# Side-chain recognition between a minibinder and a MaoC-like protein

A phenylalanine projecting from a helix marked the centre of the site on the target, a MaoC-like domain-containing protein from Actinomycetes. Around it lay other nonpolar helical residues, a strand available for backbone pairing, and loops bearing aspartates.

Target sequence: MTTSPRSQAASAPPPGPVVLDVTPDLVARWADVVDDHNPLHLDPQFAAGTPFGAPIAHGSLVFALACDAAQAAGAGDGTLAVRFTAPVPVGSRLVVGTGPDGAPDVRCGADQPVRVTLTRRSTS

Starting sequence of the 64-residue minibinder: MIIFTFHIKIILKDGGTIYIPIEARNFLEGRRKLRKYIRKNKLDVKPIIFLSADIEERPPNAVQ

Backbone model:
């Protein structure tokens, strides 16, 4: 019986990043879950006629990912705000990590299509 | 346990706007409560916009 070789662990290591492929199937299933079948998310021919040029993920999907990430990272009392700065095209890969203050960090390639802020409740 | 309060903007087809807070343990529960609210009040909704979420940790047996 031996002790763990890596007994030197931080008490609260940050969670590793979560990778999510925003596939057409995922978006279609999400449309059913949230009852939002706007063709902007689902129909390539419809989306081609918009400034986006291709289908984009629901904002609610990205919002839900941010909430889940904050919860998984142990965010305490506070307010999570999500500001959409660019669309997330269907077919993208999202990498959701955790910033220094526990706020989710959502990336799509080299871009940040959303800005997530976590305002913690002051105790003083 | 973790309780979210989702701050939601409902835009109606006639141009009206409703701001509603929804408490839930997770996003999907909140979405179901919102759907029930819309159906009960017979709202004719265009987009629904999730603005923010308050996060609050509560004792395990404080609600229900």
């Amino acid at each position: 019986m031996t002790t763990s070789p890596r007994s030197q662990a931080a008490s609260a290591p940050p969670p590793g990043p979560v990778v999510l492929d925003v596939t057409p199937d995922l978006v279609a299933r999400w449309a059913d879950v949230v009852d939002d079948h706007n063709p902007l998310h689902l129909d390539p021919q419809f989306a081609a006629g918009t400034p986006f040029g291709a289908p984009i993920a629901h904002g609610s999907l990205v919002f839900a990912l941010a909430c889940d990430a904050a919860q998984a990272a142990g965010a305490g009392d506070g307010t999570l705000a999500v500001r959409f700065t660019a669309p997330v095209p269907v077919g993208s890969r999202l990498v959701v990590g955790t910033g220094p203050d526990g706020a989710p960090d959502v990336r799509c390639g080299a871009d940040q299509p959303v800005r997530v802020t976590l305002t913690r409740r002051s105790t003083s | 346990m973790i309780i979210f309060t989702f701050h939601i903007k409902i835009i109606l087809k006639d141009g009206g706007t409703i701001y509603i807070p929804i408490e839930a343990r997770n996003f999907l529960e909140g979405r179901r409560k919102l759907r029930k609210y819309i159906r009960k009040n017979k709202l004719d909704v265009k987009p629904i916009i999730f603005l923010s979420a308050d996060i609050e940790e509560r004792p395990p047996n404080a609600v229900q």

All structures and binding outcomes described here were computed, not measured.

In the starting complex, that phenylalanine, target Phe63, was met by binder Phe6, Phe27 and Phe50. The binder's third strand paired with the target strand through backbone hydrogen bonds, from binder Ala53 to target Leu80 and from binder Ile55 to target Gly78. Each variant carried mutations in the binder and was compared with its parent, the best design up to that point.

(1) Adding Phe4→His + Ser52→Trp was predicted to make binding much weaker. In the parent, Phe4 on the first strand rested against target Cys67 and Gln71, while Ser52 on the third only grazed target Phe63, Thr79, Leu80 and Ala81. The variant could not be placed reliably on the target. Histidine offers less nonpolar surface, and tryptophan may have crowded the paired strands, but the two effects could not be separated.

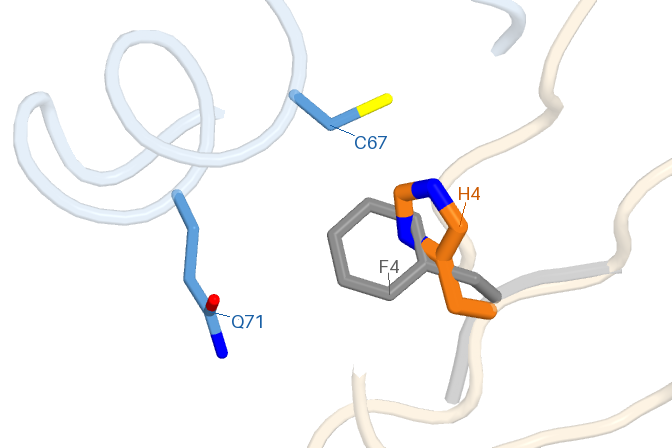
Phe4→His is laid onto the parent's pose beside target Cys67 and Gln71, with the old side chain gray, the new one orange and target residues blue. In every panel, a dashed line is a polar contact in that particular model; only those that persist from model to model count as bonds in the text.

(2) The computed effect of Phe4→Gln was to weaken binding. A flexible amide replaced the ring that had covered target Cys67 and Gln71, and no dependable bound arrangement emerged. This patch of helix appeared to prefer a broad hydrophobic partner.

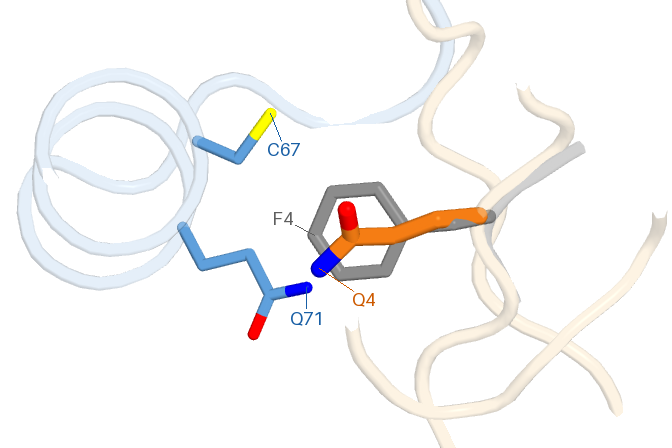
Phe4→Gln is shown with target Cys67 and Gln71.

(3) After Arg31→Val, the modelled binder held the target more tightly than the parent did. Arg31, on the binder's helix, had lain against target Val34 and hydrogen-bonded to its backbone, whereas valine only brushed target Val33. The contacts alone did not explain the gain, although a short nonpolar side chain may have suited these valines better than a long charged one. Val31 was carried forward.

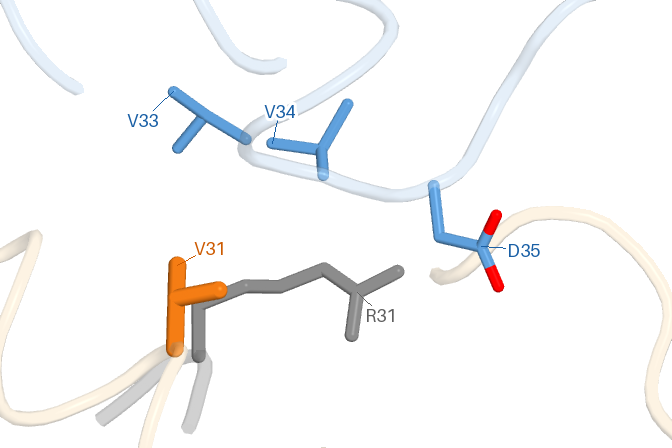
Arg31→Val is shown with target Val33, Val34 and Asp35.

(4) Phe27→Gln likely disfavored complex formation, and by a large predicted margin. From the binder's helix, Phe27 had spanned target Trp30, Phe63 and Ala64, and without it the binding mode became uncertain. Glutamine probably could neither fill this hydrophobic space nor find partners there for its amide.

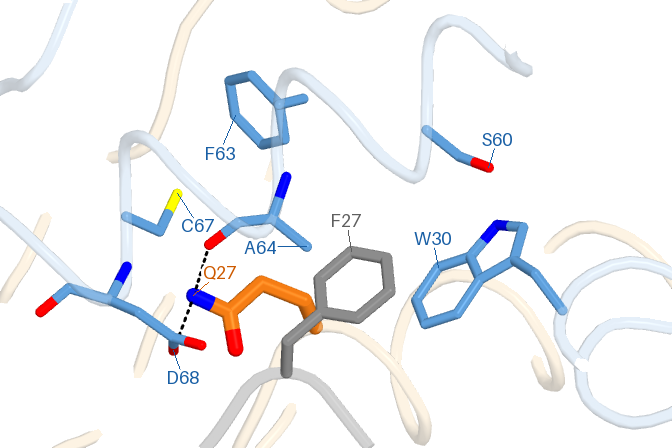
Phe27→Gln is shown among target Trp30, Phe63, Ala64 and Cys67.

(5) Ile55→Ser was examined next, and predicted binding was greatly diminished. The parent's hydrogen bond to target Gly78 used backbone atoms that serine also has, yet the variant found no well-defined position. The isoleucine side chain therefore seemed to matter, perhaps because its branched, nonpolar shape favors a strand and shelters the pairing from water.

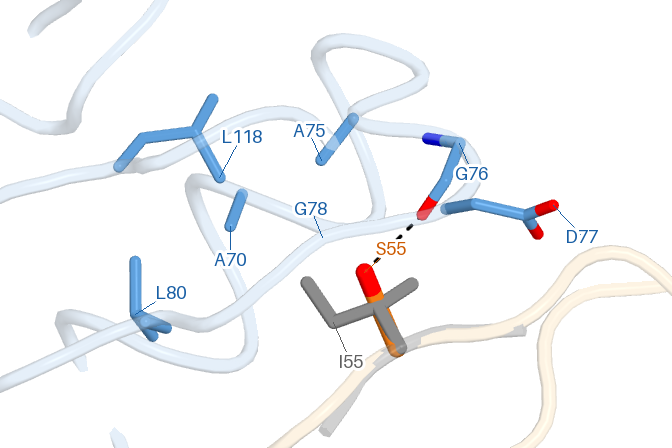
Ile55→Ser is shown near target Ala70, Gly78, Leu80 and Leu118.

(6) Introducing Ile55→Asp was expected to make binding far weaker. As with serine, no trustworthy complex replaced the one paired at target Gly78. Aspartate is a poor strand former and would bring negative charge near target Asp77. Both polar replacements thus pointed to a need for a hydrophobic, strand-favoring residue.

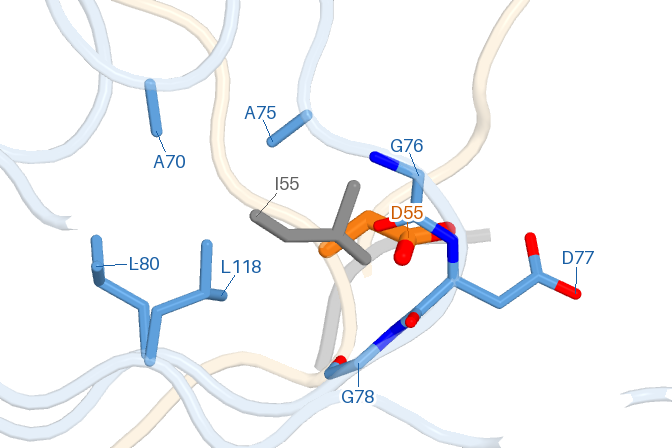
Ile55→Asp is laid onto the parent's pose near target Asp77, Gly78 and Leu80.

(7) What Phe4→Trp + Glu57→Tyr did to predicted binding was strengthen it. Trp4 kept the contact with target Cys67 and hydrogen-bonded to Gln71, which a phenyl ring cannot do. On the third strand, Tyr57 retained the backbone hydrogen bond to target Asp77, lay over Ala75 and Gly76, and bonded to the Ala75 backbone. Binder Ile55 also settled against target Gly78. Removing a negative charge near Asp77 may have helped, but neither mutation was tested alone. Both were carried forward.

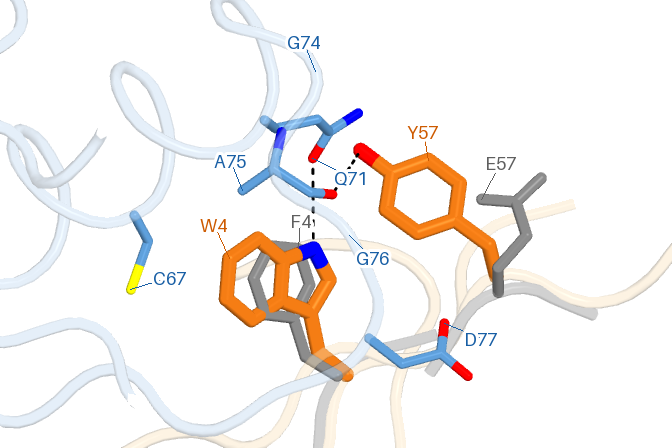
Phe4→Trp + Glu57→Tyr is shown with target Cys67, Gln71, Ala75, Gly76 and Asp77.

(8) After Ile18→Val, the binder was predicted to hold on about as tightly as the parent. This second-strand position made no lasting contact with the target in either form, so trimming a methyl group presumably mattered little. Ile18 stayed.

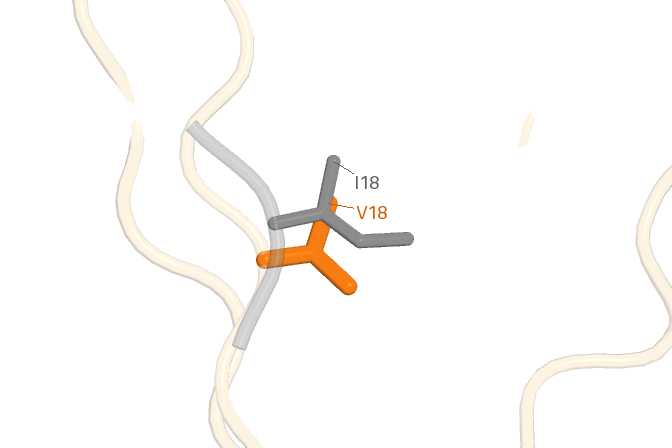
Ile18→Val is shown, with no target residue close enough to draw.

(9) Ala53→Glu was computed to disfavor complex formation strongly. Ala53 had paired with the backbone of target Leu80 while sitting against Phe63, and the variant yielded no credible bound structure. A long, charged side chain was probably hard to accommodate in so close and nonpolar a space.

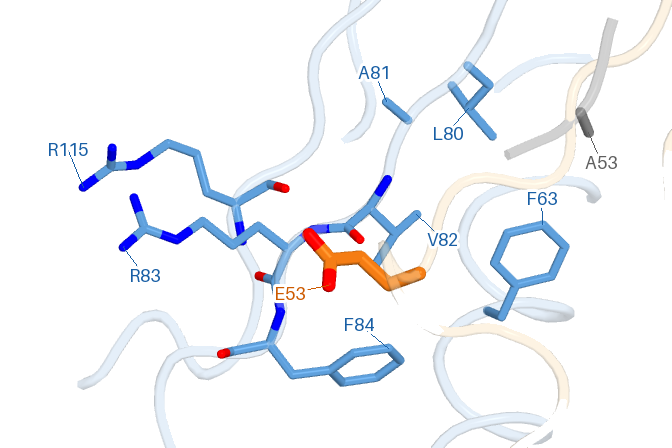
Ala53→Glu is laid onto the parent's pose near target Phe63, Leu80 and Val82.

(10) When Ser52→Asn was examined, modelled binding was essentially unaffected. Serine had touched target Ala81, and asparagine reached Thr79 as well. The wider contact along the target strand brought no evident benefit, and the parent was retained.

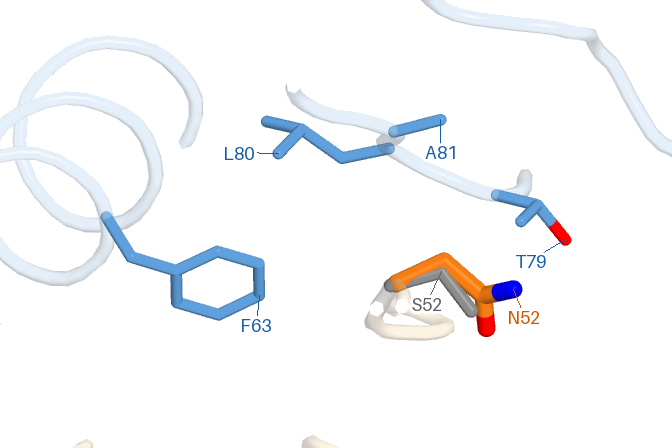
Ser52→Asn is shown with target Phe63, Thr79, Leu80 and Ala81.

(11) Adding Val45→Pro + Ser52→Asn was predicted to make little difference to binding. Position 45, in a binder loop, had no steady contact with the target before or after, and Asn52 again met target Thr79 and Ala81. Given the preceding variant, the loop appeared simply to tolerate proline. The parent was unchanged.

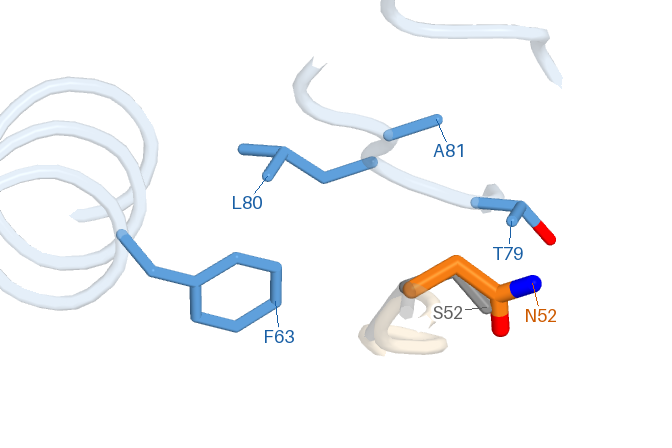
Ser52→Asn in this double variant is shown beside target Thr79 and Ala81.

(12) The modelled effect of Glu56→Asp + Tyr57→Glu was to weaken binding. On the third strand, Glu56 had scarcely reached target Asp77; Asp56 formed a salt bridge with target Arg121 but sat close to the like charge of Asp77. Glu57 kept its backbone bond to Asp77 while giving up tyrosine's contacts with Ala75 and Gly76. Elsewhere, binder Pro47 met target Asp36, but binder Ala53 and Ile55 lost their packing against target Phe63 and Gly78, respectively. Repulsion and lost packing plausibly outweighed the salt bridge.

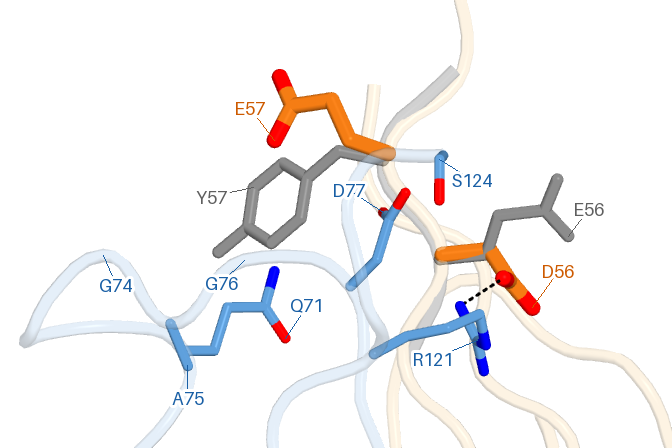
Glu56→Asp + Tyr57→Glu is shown with target Ala75, Gly76, Asp77 and Arg121.

(13) After Lys46→Phe + Pro47→Ser, the binder was expected to grip the target more tightly than the parent. Neither original residue, early in the third strand, had engaged the target consistently. Now Phe46 leaned on target Asn38, Ser47 hydrogen-bonded to target Asp36, and binder Ile48 both touched Asp36 and bonded to it through its own backbone. Replacing proline supplied a hydroxyl and may have freed the strand to approach this loop, while the ring added packing surface. The mutations were carried forward together, their separate shares unknown.

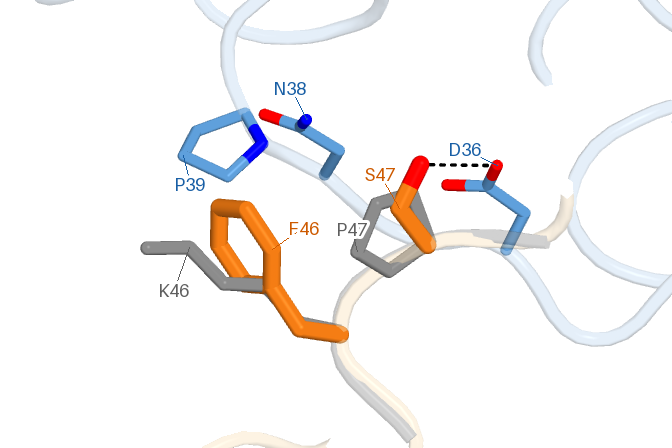
Lys46→Phe + Pro47→Ser is shown with target Asp36, Asn38 and Pro39, the old binder laid onto the new pose.

(14) Val31→Ile + Phe46→Lys likely disfavored complex formation, according to the prediction. In this parent Val31 contacted target Val33 and Val34, but isoleucine met only Val34. Lys46 let go of target Asn38, and binder Ser47 and Ile48 lost their hold on Asp36, although binder Arg35 gained contact with target Asp35. Ser47 thus did not guarantee attachment to the loop. Phe46 may have supported it, though the change at position 31 could also have been responsible.

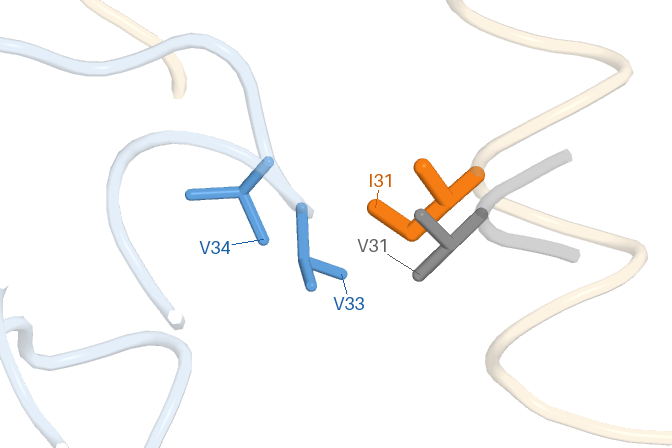
Val31→Ile is shown with target Val33 and Val34.

(15) Phe46→Ala + Ala53→Val was examined, and computed binding was sharply diminished. Ala46 hardly reached target Asn38. Val53 kept the backbone pairing and pressed against target Phe63 and Leu80; binder Leu51 gained a backbone bond with target Val82, and binder Arg35 touched target Asp35. However, binder Trp4 and Ser47 lost their hydrogen bonds to target Gln71 and Asp36, and binder Val31 left target Val33. Extra bulk at the centre, loss of the ring, or both may have shifted the binder.

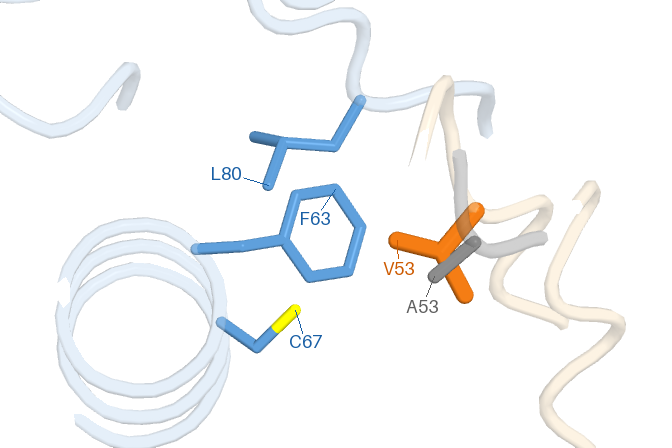
Ala53→Val is shown with target Phe63, Cys67 and Leu80.

(16) Adding Phe6→Met + Ala53→Thr was expected to make binding much weaker. Phe6, on the first strand, and Ala53 had both bordered target Phe63, and the variant's placement was unresolved. Methionine gave up an aromatic contact, while threonine added a branched, polar group. Either could have been at fault, though every enlargement of Ala53 had accompanied a large predicted loss.

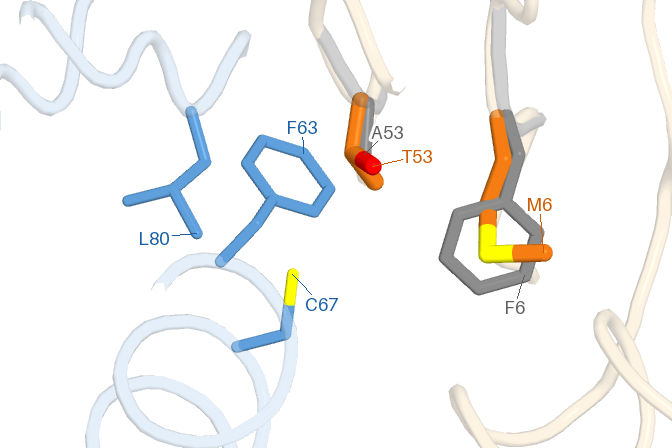
Phe6→Met + Ala53→Thr is shown with target Phe63, Cys67 and Leu80.

(17) What Ser52→Asn did in the parent carrying Phe46 and Ser47 was strengthen predicted binding. Here serine only skimmed target Phe63, Thr79, Leu80 and Ala81, whereas asparagine rested against Thr79 and Ala81. The same contacts had brought no gain in variants 10 and 11, so they did not fully explain the result. Serine had been better seated in that earlier parent, perhaps leaving less to gain. Asn52 was carried forward.

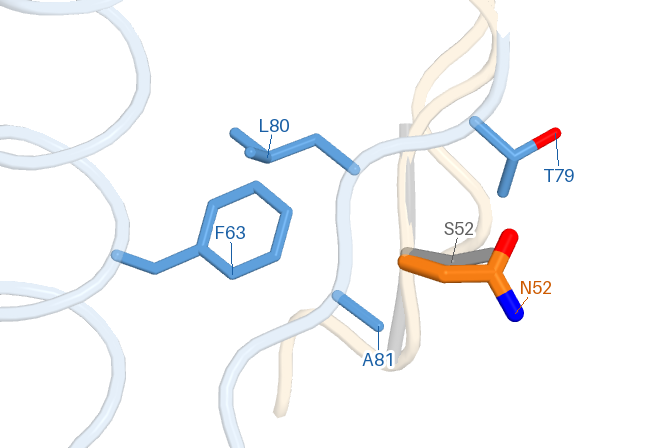
Ser52→Asn is shown against target Phe63, Thr79, Leu80 and Ala81.

(18) After Leu34→Met + Ile55→Pro, the modelled binder held on far more loosely than the parent. On the helix, Met34 made fuller contact with target Val34 than leucine had. Pro55 touched target Gly76 and Gly78 but lacked the backbone bond to Gly78, and binder Tyr57 lost its contact with Gly76 and its backbone bond to Asp77. Proline has no amide hydrogen and distorts strands, making it the likelier cause, although it was not tested alone.

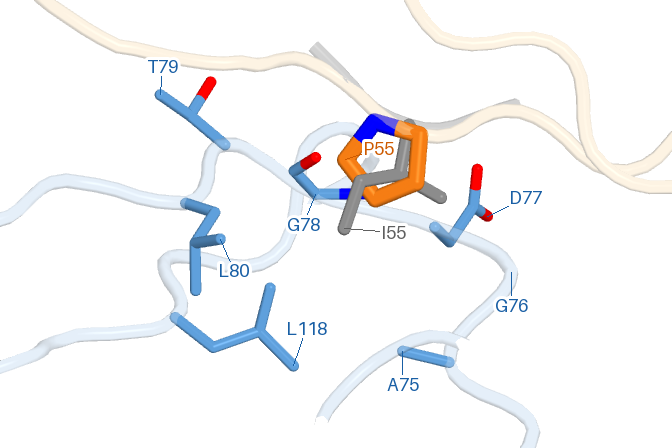
Ile55→Pro is shown with target Gly76, Asp77 and Gly78.

(19) Arg35→Lys was predicted to leave complex formation about the same. Arginine, on the binder's helix, had made only glancing contact with target Val33. Lysine lay against it and hydrogen-bonded to the backbones of target Asp32 and Val33. Such bonds may merely have replaced those to water, and Arg35 was retained.

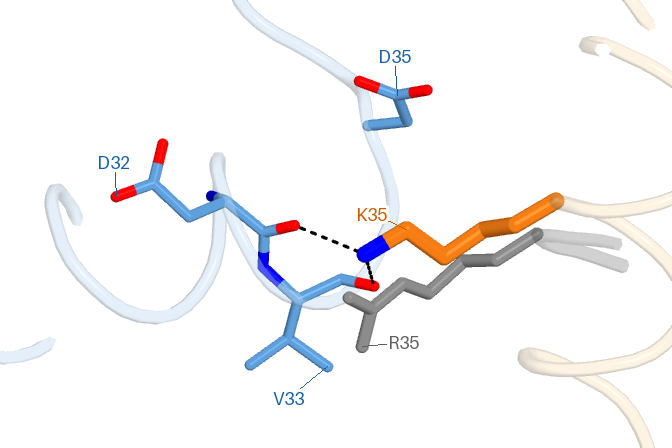
Arg35→Lys is shown with target Asp32, Val33 and Asp35.

The best design overall was variant 17, predicted to bind far better than the starting design. It carried Phe4→Trp + Arg31→Val + Lys46→Phe + Pro47→Ser + Ser52→Asn + Glu57→Tyr.

Final sequence: MIIWTFHIKIILKDGGTIYIPIEARNFLEGVRKLRKYIRKNKLDVFSIIFLNADIEYRPPNAVQ

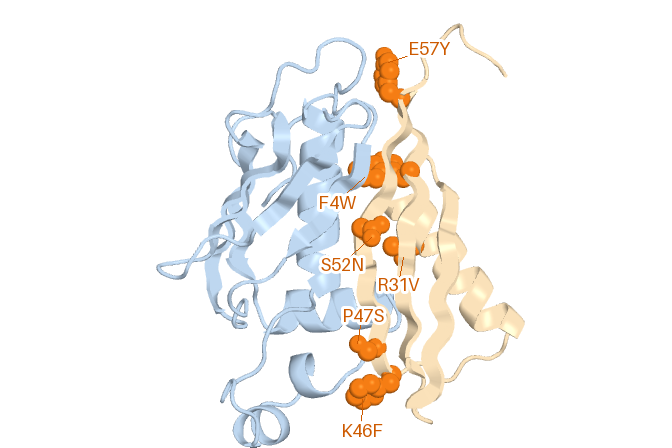
The whole final complex is shown with the target pale blue, the binder pale orange, and side chains that differ from the start as orange spheres.

For this target, the predictions favored an aromatic core beside an intact strand pairing. Binder Phe6, Phe27 and Phe50 surrounded target Phe63, with Phe27 also reaching Trp30, Ala64 and Cys67. The pairing with target Leu80 and Gly78 was best served by a small alanine at binder position 53 and a hydrophobic, strand-forming isoleucine at 55. Alongside them, binder Asp54 hydrogen-bonded to target Thr79, and Asn52 helped in one background.

Around this core, the favored binder placed tryptophan at position 4 against target Cys67, Gln71 and Leu80, and a compact valine at 31 against target Val33 and Val34. It reached the target loops with Tyr57 at Gly76 and Asp77, Phe46 at Asn38 and Pro39, and Ser47 and Ile48 at Asp36, although the gains at positions 4, 46, 47 and 57 came only from paired mutations. The predictions argued against polar replacements at 4, 27 and 55 and glutamate at 53. Less directly, they discouraged other bulk at 53, proline at 55, loss of the ring at 46, and acidic replacements beside target Asp77. An added hydrogen bond or salt bridge was not in itself enough to improve predicted binding.